# Designing a minibinder against TusB

The target was the sulfurtransferase complex subunit TusB from Rheinheimera.

Target sequence: MQNIHFPLLLVYAGSDELLALPDLSALLQFLAQPQLLVYGADTLIDSAGLQWNLDAEHRLSETGRIWSLHELTLLVQRHFFAQDQCCASKIAAADIPALISLVQQDAEANA

Starting binder: NEELSRAQQYREFQKSDAFRKLYKRFIEIAEKAAEELKGEDVVTVIAVVSEAIQKMLEEAAKQ

Nothing here was measured: the structures were predicted, and every binding outcome was inferred from them.

## Y10F/A47N

By the model's reckoning, Y10F/A47N was a stronger binder than the starting design, which could not be placed reliably on the target. Now F10 in the binder's helix 1 nestled against target L19, Q29, F30 and Q33, a partly hydrophobic patch suited to a ring, while N47 in helix 3 met target R59. Neither mutation could be credited alone, and the pair became the current lead.

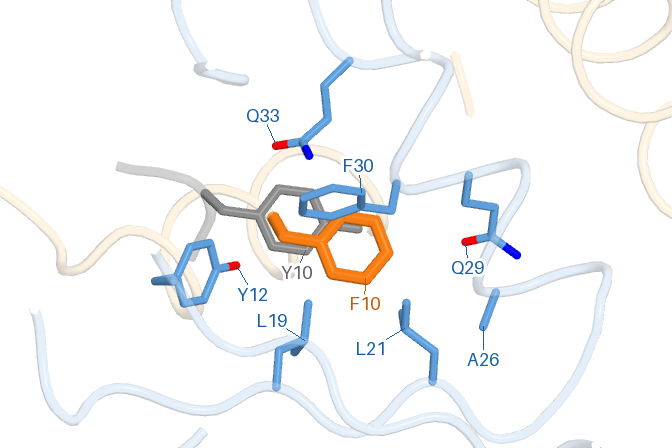
Y10F near target L19, Q29, F30 and Q33, with the old side chain gray, the new one orange and target residues blue. The close-ups each come from a single predicted structure, whose polar contacts are dashed; the text follows the consensus of the predictions, so the two can differ.

## F26L

For F26L, predicted affinity rose relative to the current lead. In helix 2, phenylalanine had touched target S25, L28 and Q29, whereas leucine kept only L28 and Q29. Binder V43 also moved from target L60 to I4, so the smaller side chain may have let the helices settle differently. The mutation was kept.

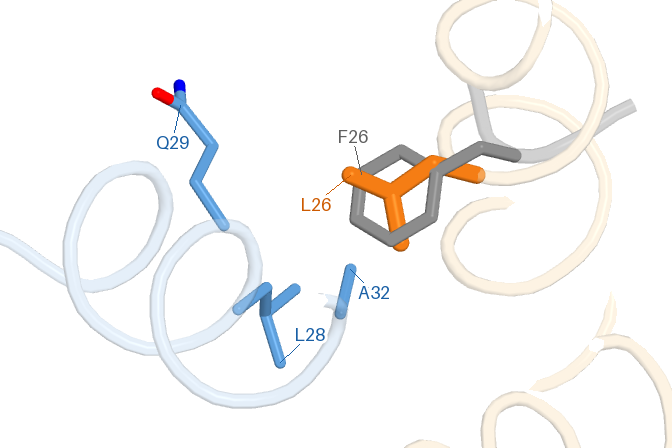
F26L beside target L28, Q29 and A32, with the old binder laid onto the new pose.

## A7T/Q14L

Carrying A7T/Q14L, both in helix 1, the modelled complex appeared more stable than the current lead's. T7 retained alanine's backbone hydrogen bond to target E17 and added hydrogen bonds to Y12 and E17, as its hydroxyl allows. L14 replaced glutamine's hydrogen bond to target Q29 with packing. Elsewhere, binder R11 gained a hydrogen bond to the backbone of target A107, though some packing was lost. Both mutations went forward, their separate effects unknown.

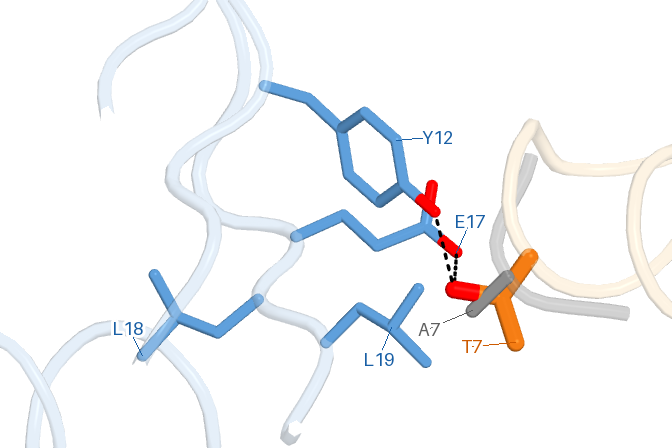
A7T with target Y12, E17, L18 and L19.

## I53A

Following I53A, the binder was predicted to bind more weakly than the current lead. Either side chain at this helix 3 position touched target A32, but alanine offers much less hydrophobic surface. That loss probably outweighed new contacts elsewhere, including a hydrogen bond from binder Q9 to target Y39. I53 stayed.

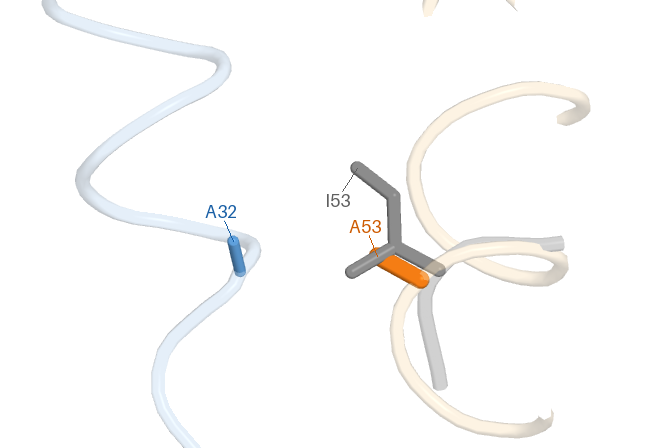
I53A opposite target A32.

## R6F/I53L

Relative to the current lead, R6F/I53L greatly weakened the predicted association, leaving no dependable binding mode. R6 in helix 1 had rested on target Y12, made a backbone hydrogen bond to E17 and formed a salt bridge with D42, while I53 had met target A32. Phenylalanine cannot form a salt bridge, a plausible cause, although leucine's different branching may also have mattered. Both were dropped.

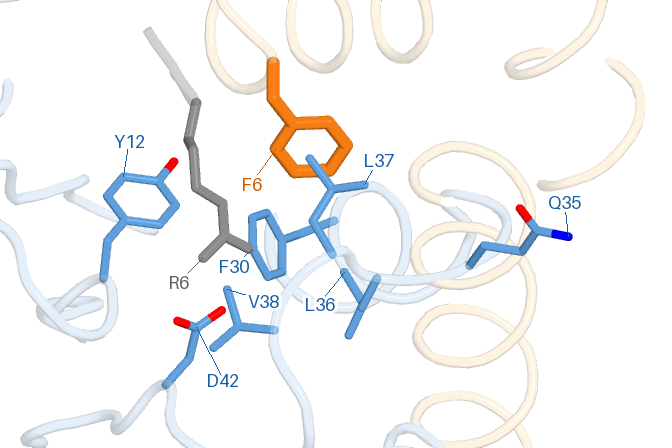
R6F near target Y12, F30 and D42, with the variant laid onto the earlier design's pose.

## D41S

In this model, D41S appeared to leave the binder better at binding than the current lead. The loop aspartate had packed against target Q2, whereas serine only grazed M1 and N3. These contacts did not explain the gain, though shedding a negative charge may have helped against an acidic target. This variant became the current lead.

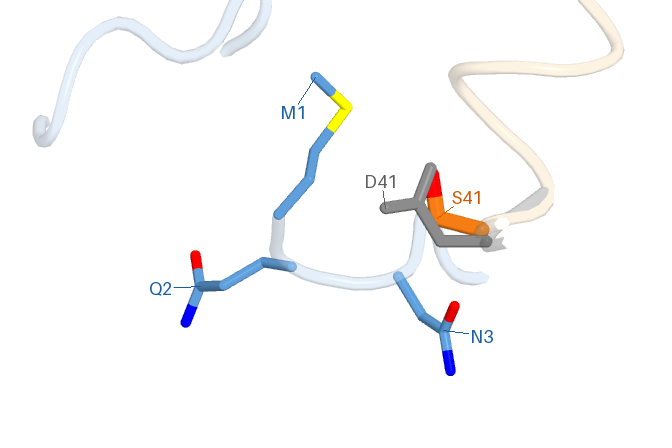
D41S near target M1, Q2 and N3.

## F10S

By the model's reckoning, F10S was a far weaker binder than the current lead. Serine made a hydrogen bond to target Q33 but gave up the ring's packing against L19, Q29, F30 and Q33. Binder F13 also lost target A32, and binder Q54 lost its hydrogen bond to the Q33 backbone. A small polar group apparently could not replace the ring, and F10 remained.

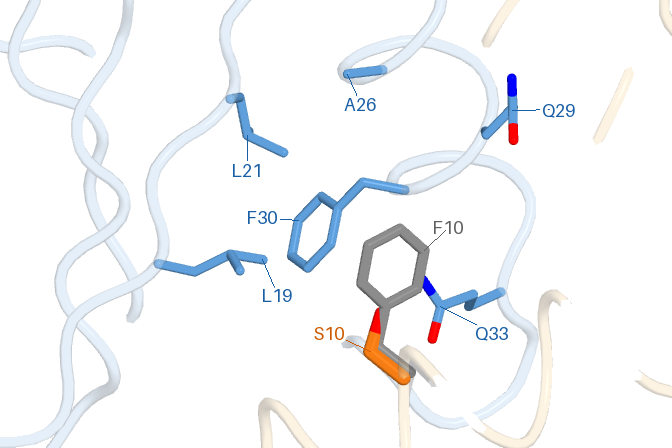
F10S among target L19, Q29, F30 and Q33.

## E58Q

For E58Q, predicted affinity stayed about level with the current lead. The helix 3 glutamate had no persistent target partner, and glutamine merely brushed target Q35. Charge seemed to matter little this far toward the edge of the interface, and the mutation was not adopted.

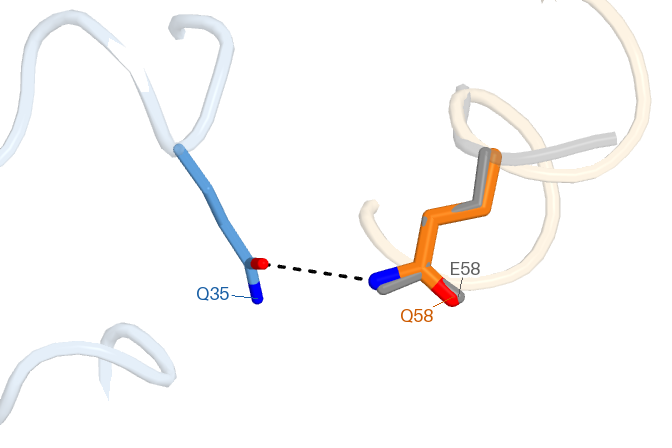
E58Q near target Q35.

## V49F

Carrying V49F, the modelled complex appeared much less stable than the current lead's. Both side chains at this helix 3 position packed against target L28, but in the variant binder L26 shifted from target Q29 to A32. The ring may have been too bulky for a space that valine already filled. V49 was retained.

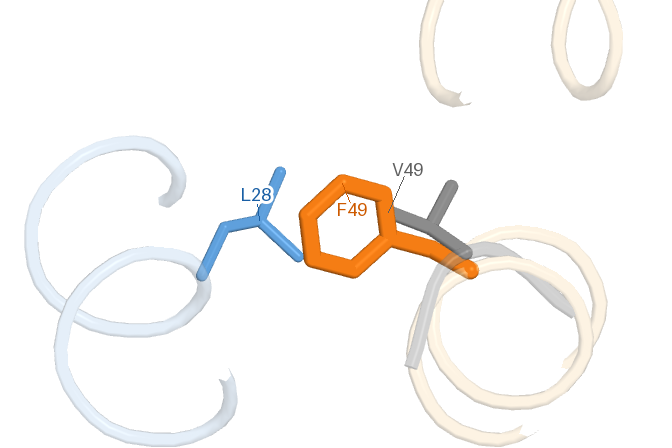
V49F against target L28.

## E58S

Following E58S, the binder was expected to bind about as strongly as before. Neither glutamate nor serine held a lasting target contact, and new packing between binder N47 and target L60 brought no clear benefit. Position 58 again looked tolerant, and the current lead stood.

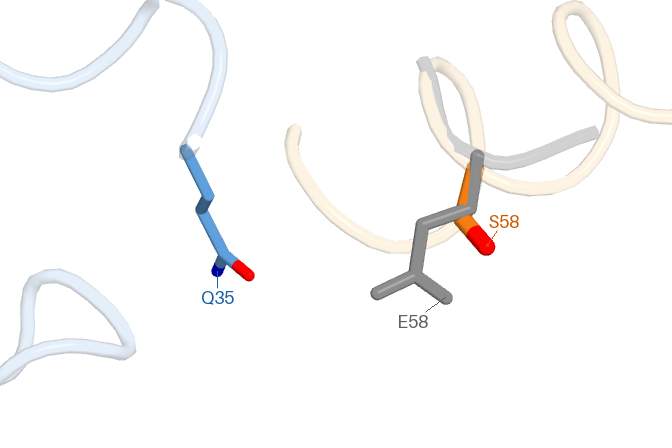
E58S with target Q35.

## S5I/R6K

Relative to the current lead, S5I/R6K sharply weakened the predicted association, and the binder could no longer be positioned with confidence. S5, in the loop before helix 1, had hydrogen-bonded to target E17, which an isoleucine side chain cannot do. R6 had lain against target Y12 and Y39 while engaging E17 and D42. Either change could have been responsible, and neither was kept.

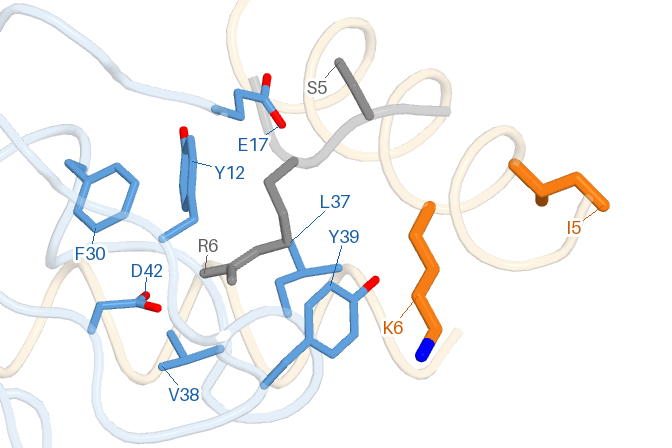
S5I/R6K near target Y12, E17, Y39 and D42, with the variant laid onto the earlier design's pose.

## R6K

In this model, R6K alone appeared to leave the binder far worse at binding than the current lead, again without a reliable placement. Positive charge was therefore not enough. Arginine's flat guanidinium group can lie against aromatic rings such as target Y12 and Y39 while pairing with D42, a combination that lysine probably could not reproduce. R6 stayed.

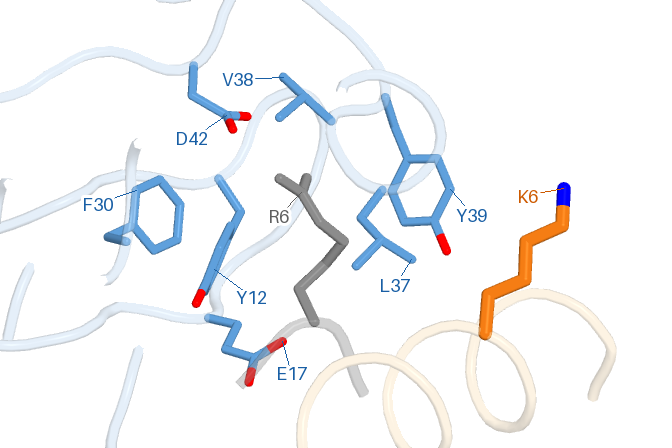
R6K near target Y12, E17, Y39 and D42, with the variant laid onto the earlier design's pose.

## L22Q

By the model's reckoning, L22Q was a weaker binder than the current lead. The helix 2 leucine had only skimmed target A32, and glutamine found no regular partner. Binder L26 also lost target Q29, and binder Q54 lost its hydrogen bond to the target's Q33 backbone. Leucine may have helped hold these residues in place, and it was retained.

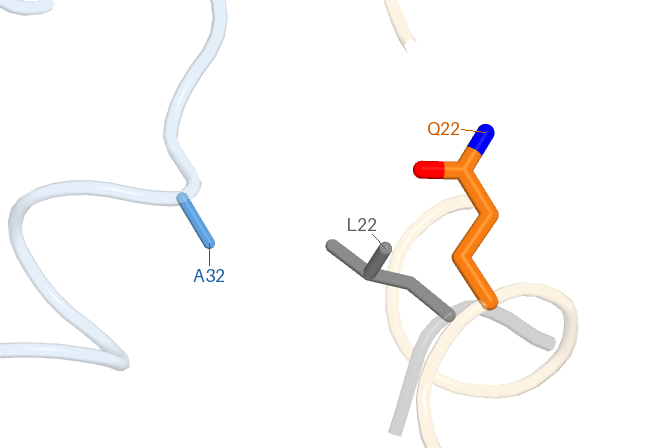
L22Q near target A32.

## L22M/Y23W

For L22M/Y23W, both in helix 2, predicted affinity fell relative to the current lead. Methionine kept leucine's light touch on target A32, while tryptophan lost tyrosine's faint contact with target Q29. Binder L26 and Q54 lost the same contacts as with L22Q, suggesting that leucine's shape mattered, though W23 could have contributed. The pair was discarded.

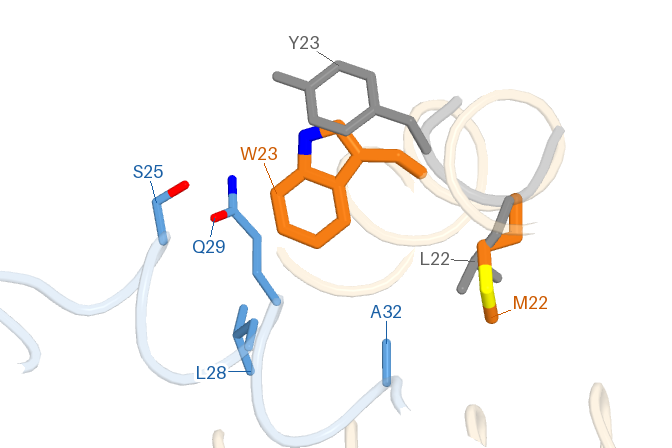
L22M/Y23W with target S25, L28, Q29 and A32.

## R6E/F13M

Carrying R6E/F13M, the modelled complex appeared far less stable than the current lead's and had no trustworthy arrangement. Glutamate would bring negative charge near target D42 and E17, while methionine removed a helix 1 ring that had covered target A32, Q33 and P34. Given the R6K result, losing arginine may have sufficed, so the effect of F13M remained unknown. Neither went forward.

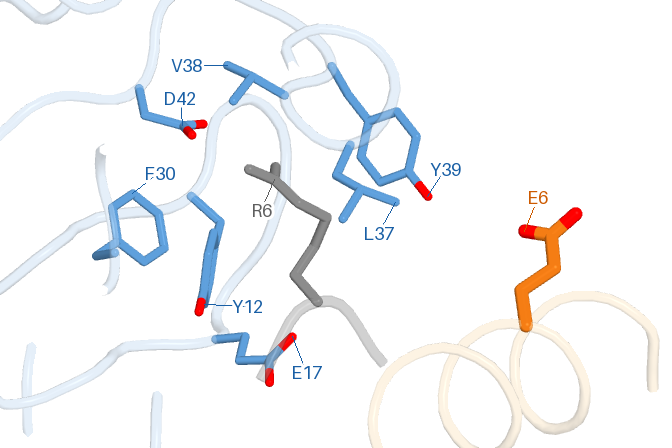
R6E near target Y12, E17, Y39 and D42, with the variant laid onto the earlier design's pose.

## F10Y

Following F10Y, the binder was predicted to bind about as strongly as the current lead. Tyrosine preserved packing against target L19, F30 and Q33 and added a hydrogen bond to the A26 backbone, while both it and binder L14 lost packing on target Q29. F10 was kept. This reversal hinted that A47N drove the first variant's gain, although the binder had changed since then.

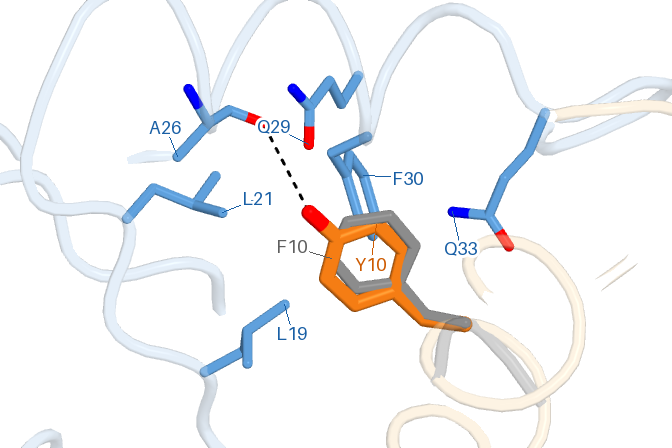
F10Y among target L19, A26, Q29, F30 and Q33.

## F10A

Relative to the current lead, F10A greatly weakened the predicted association. Alanine still reached target F30 but lost L19, Q29 and Q33, and binder L26 also came away from target Q29. Alanine is nonpolar yet fared poorly like serine, which pointed to a need for the ring's size. The mutation was dropped.

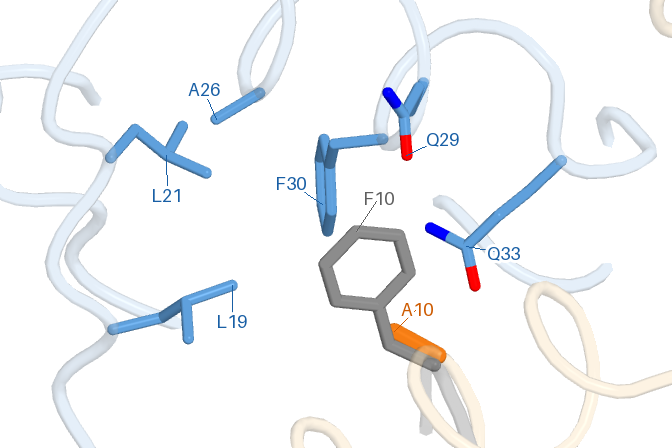
F10A among target L19, Q29, F30 and Q33.

## What the target wants from a binder

The best design carried A7T, Y10F, Q14L, F26L, D41S and A47N. It had a confidently modelled interface and was predicted to bind far better than the starting design.

Final binder: NEELSRTQQFREFLKSDAFRKLYKRLIEIAEKAAEELKGESVVTVINVVSEAIQKMLEEAAKQ

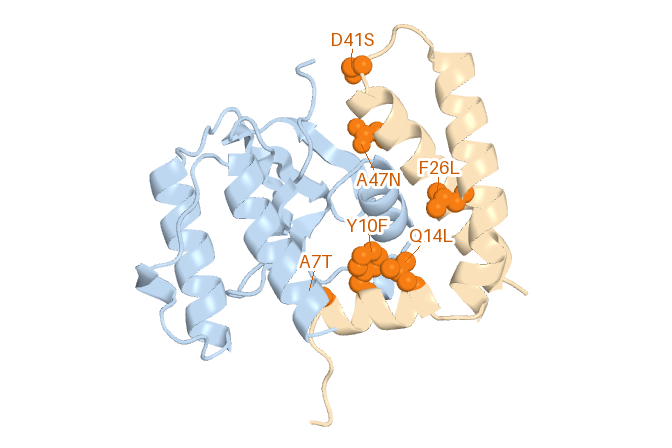
The final complex, with the target pale blue, the binder pale orange and the side chains that differ from the start as orange spheres.

In helix 1, the predictions favor arginine at binder position 6, facing target Y12, Y39 and D42, and an aromatic ring at position 10, against target L19, F30 and Q33. Around these, binder S5 and T7 supplied hydrogen bonds to target E17, and F13 covered target A32, Q33 and P34, though none was tested alone.

In helices 2 and 3, the predictions favor medium-sized aliphatic side chains: binder L22, L26, V49 and I53, facing target L28, Q29 and A32. Binder V43 and I46 extended the hydrophobic surface, while N47, S50 and Q54 hydrogen-bonded to the target's backbone. Serine was preferred to aspartate at binder position 41, and position 58 accepted each polar residue tried.

The changes to avoid, according to these models, are replacing R6, even with lysine, shrinking position 10 or 53, putting a bulky ring at 49, and swapping L22 for polar glutamine.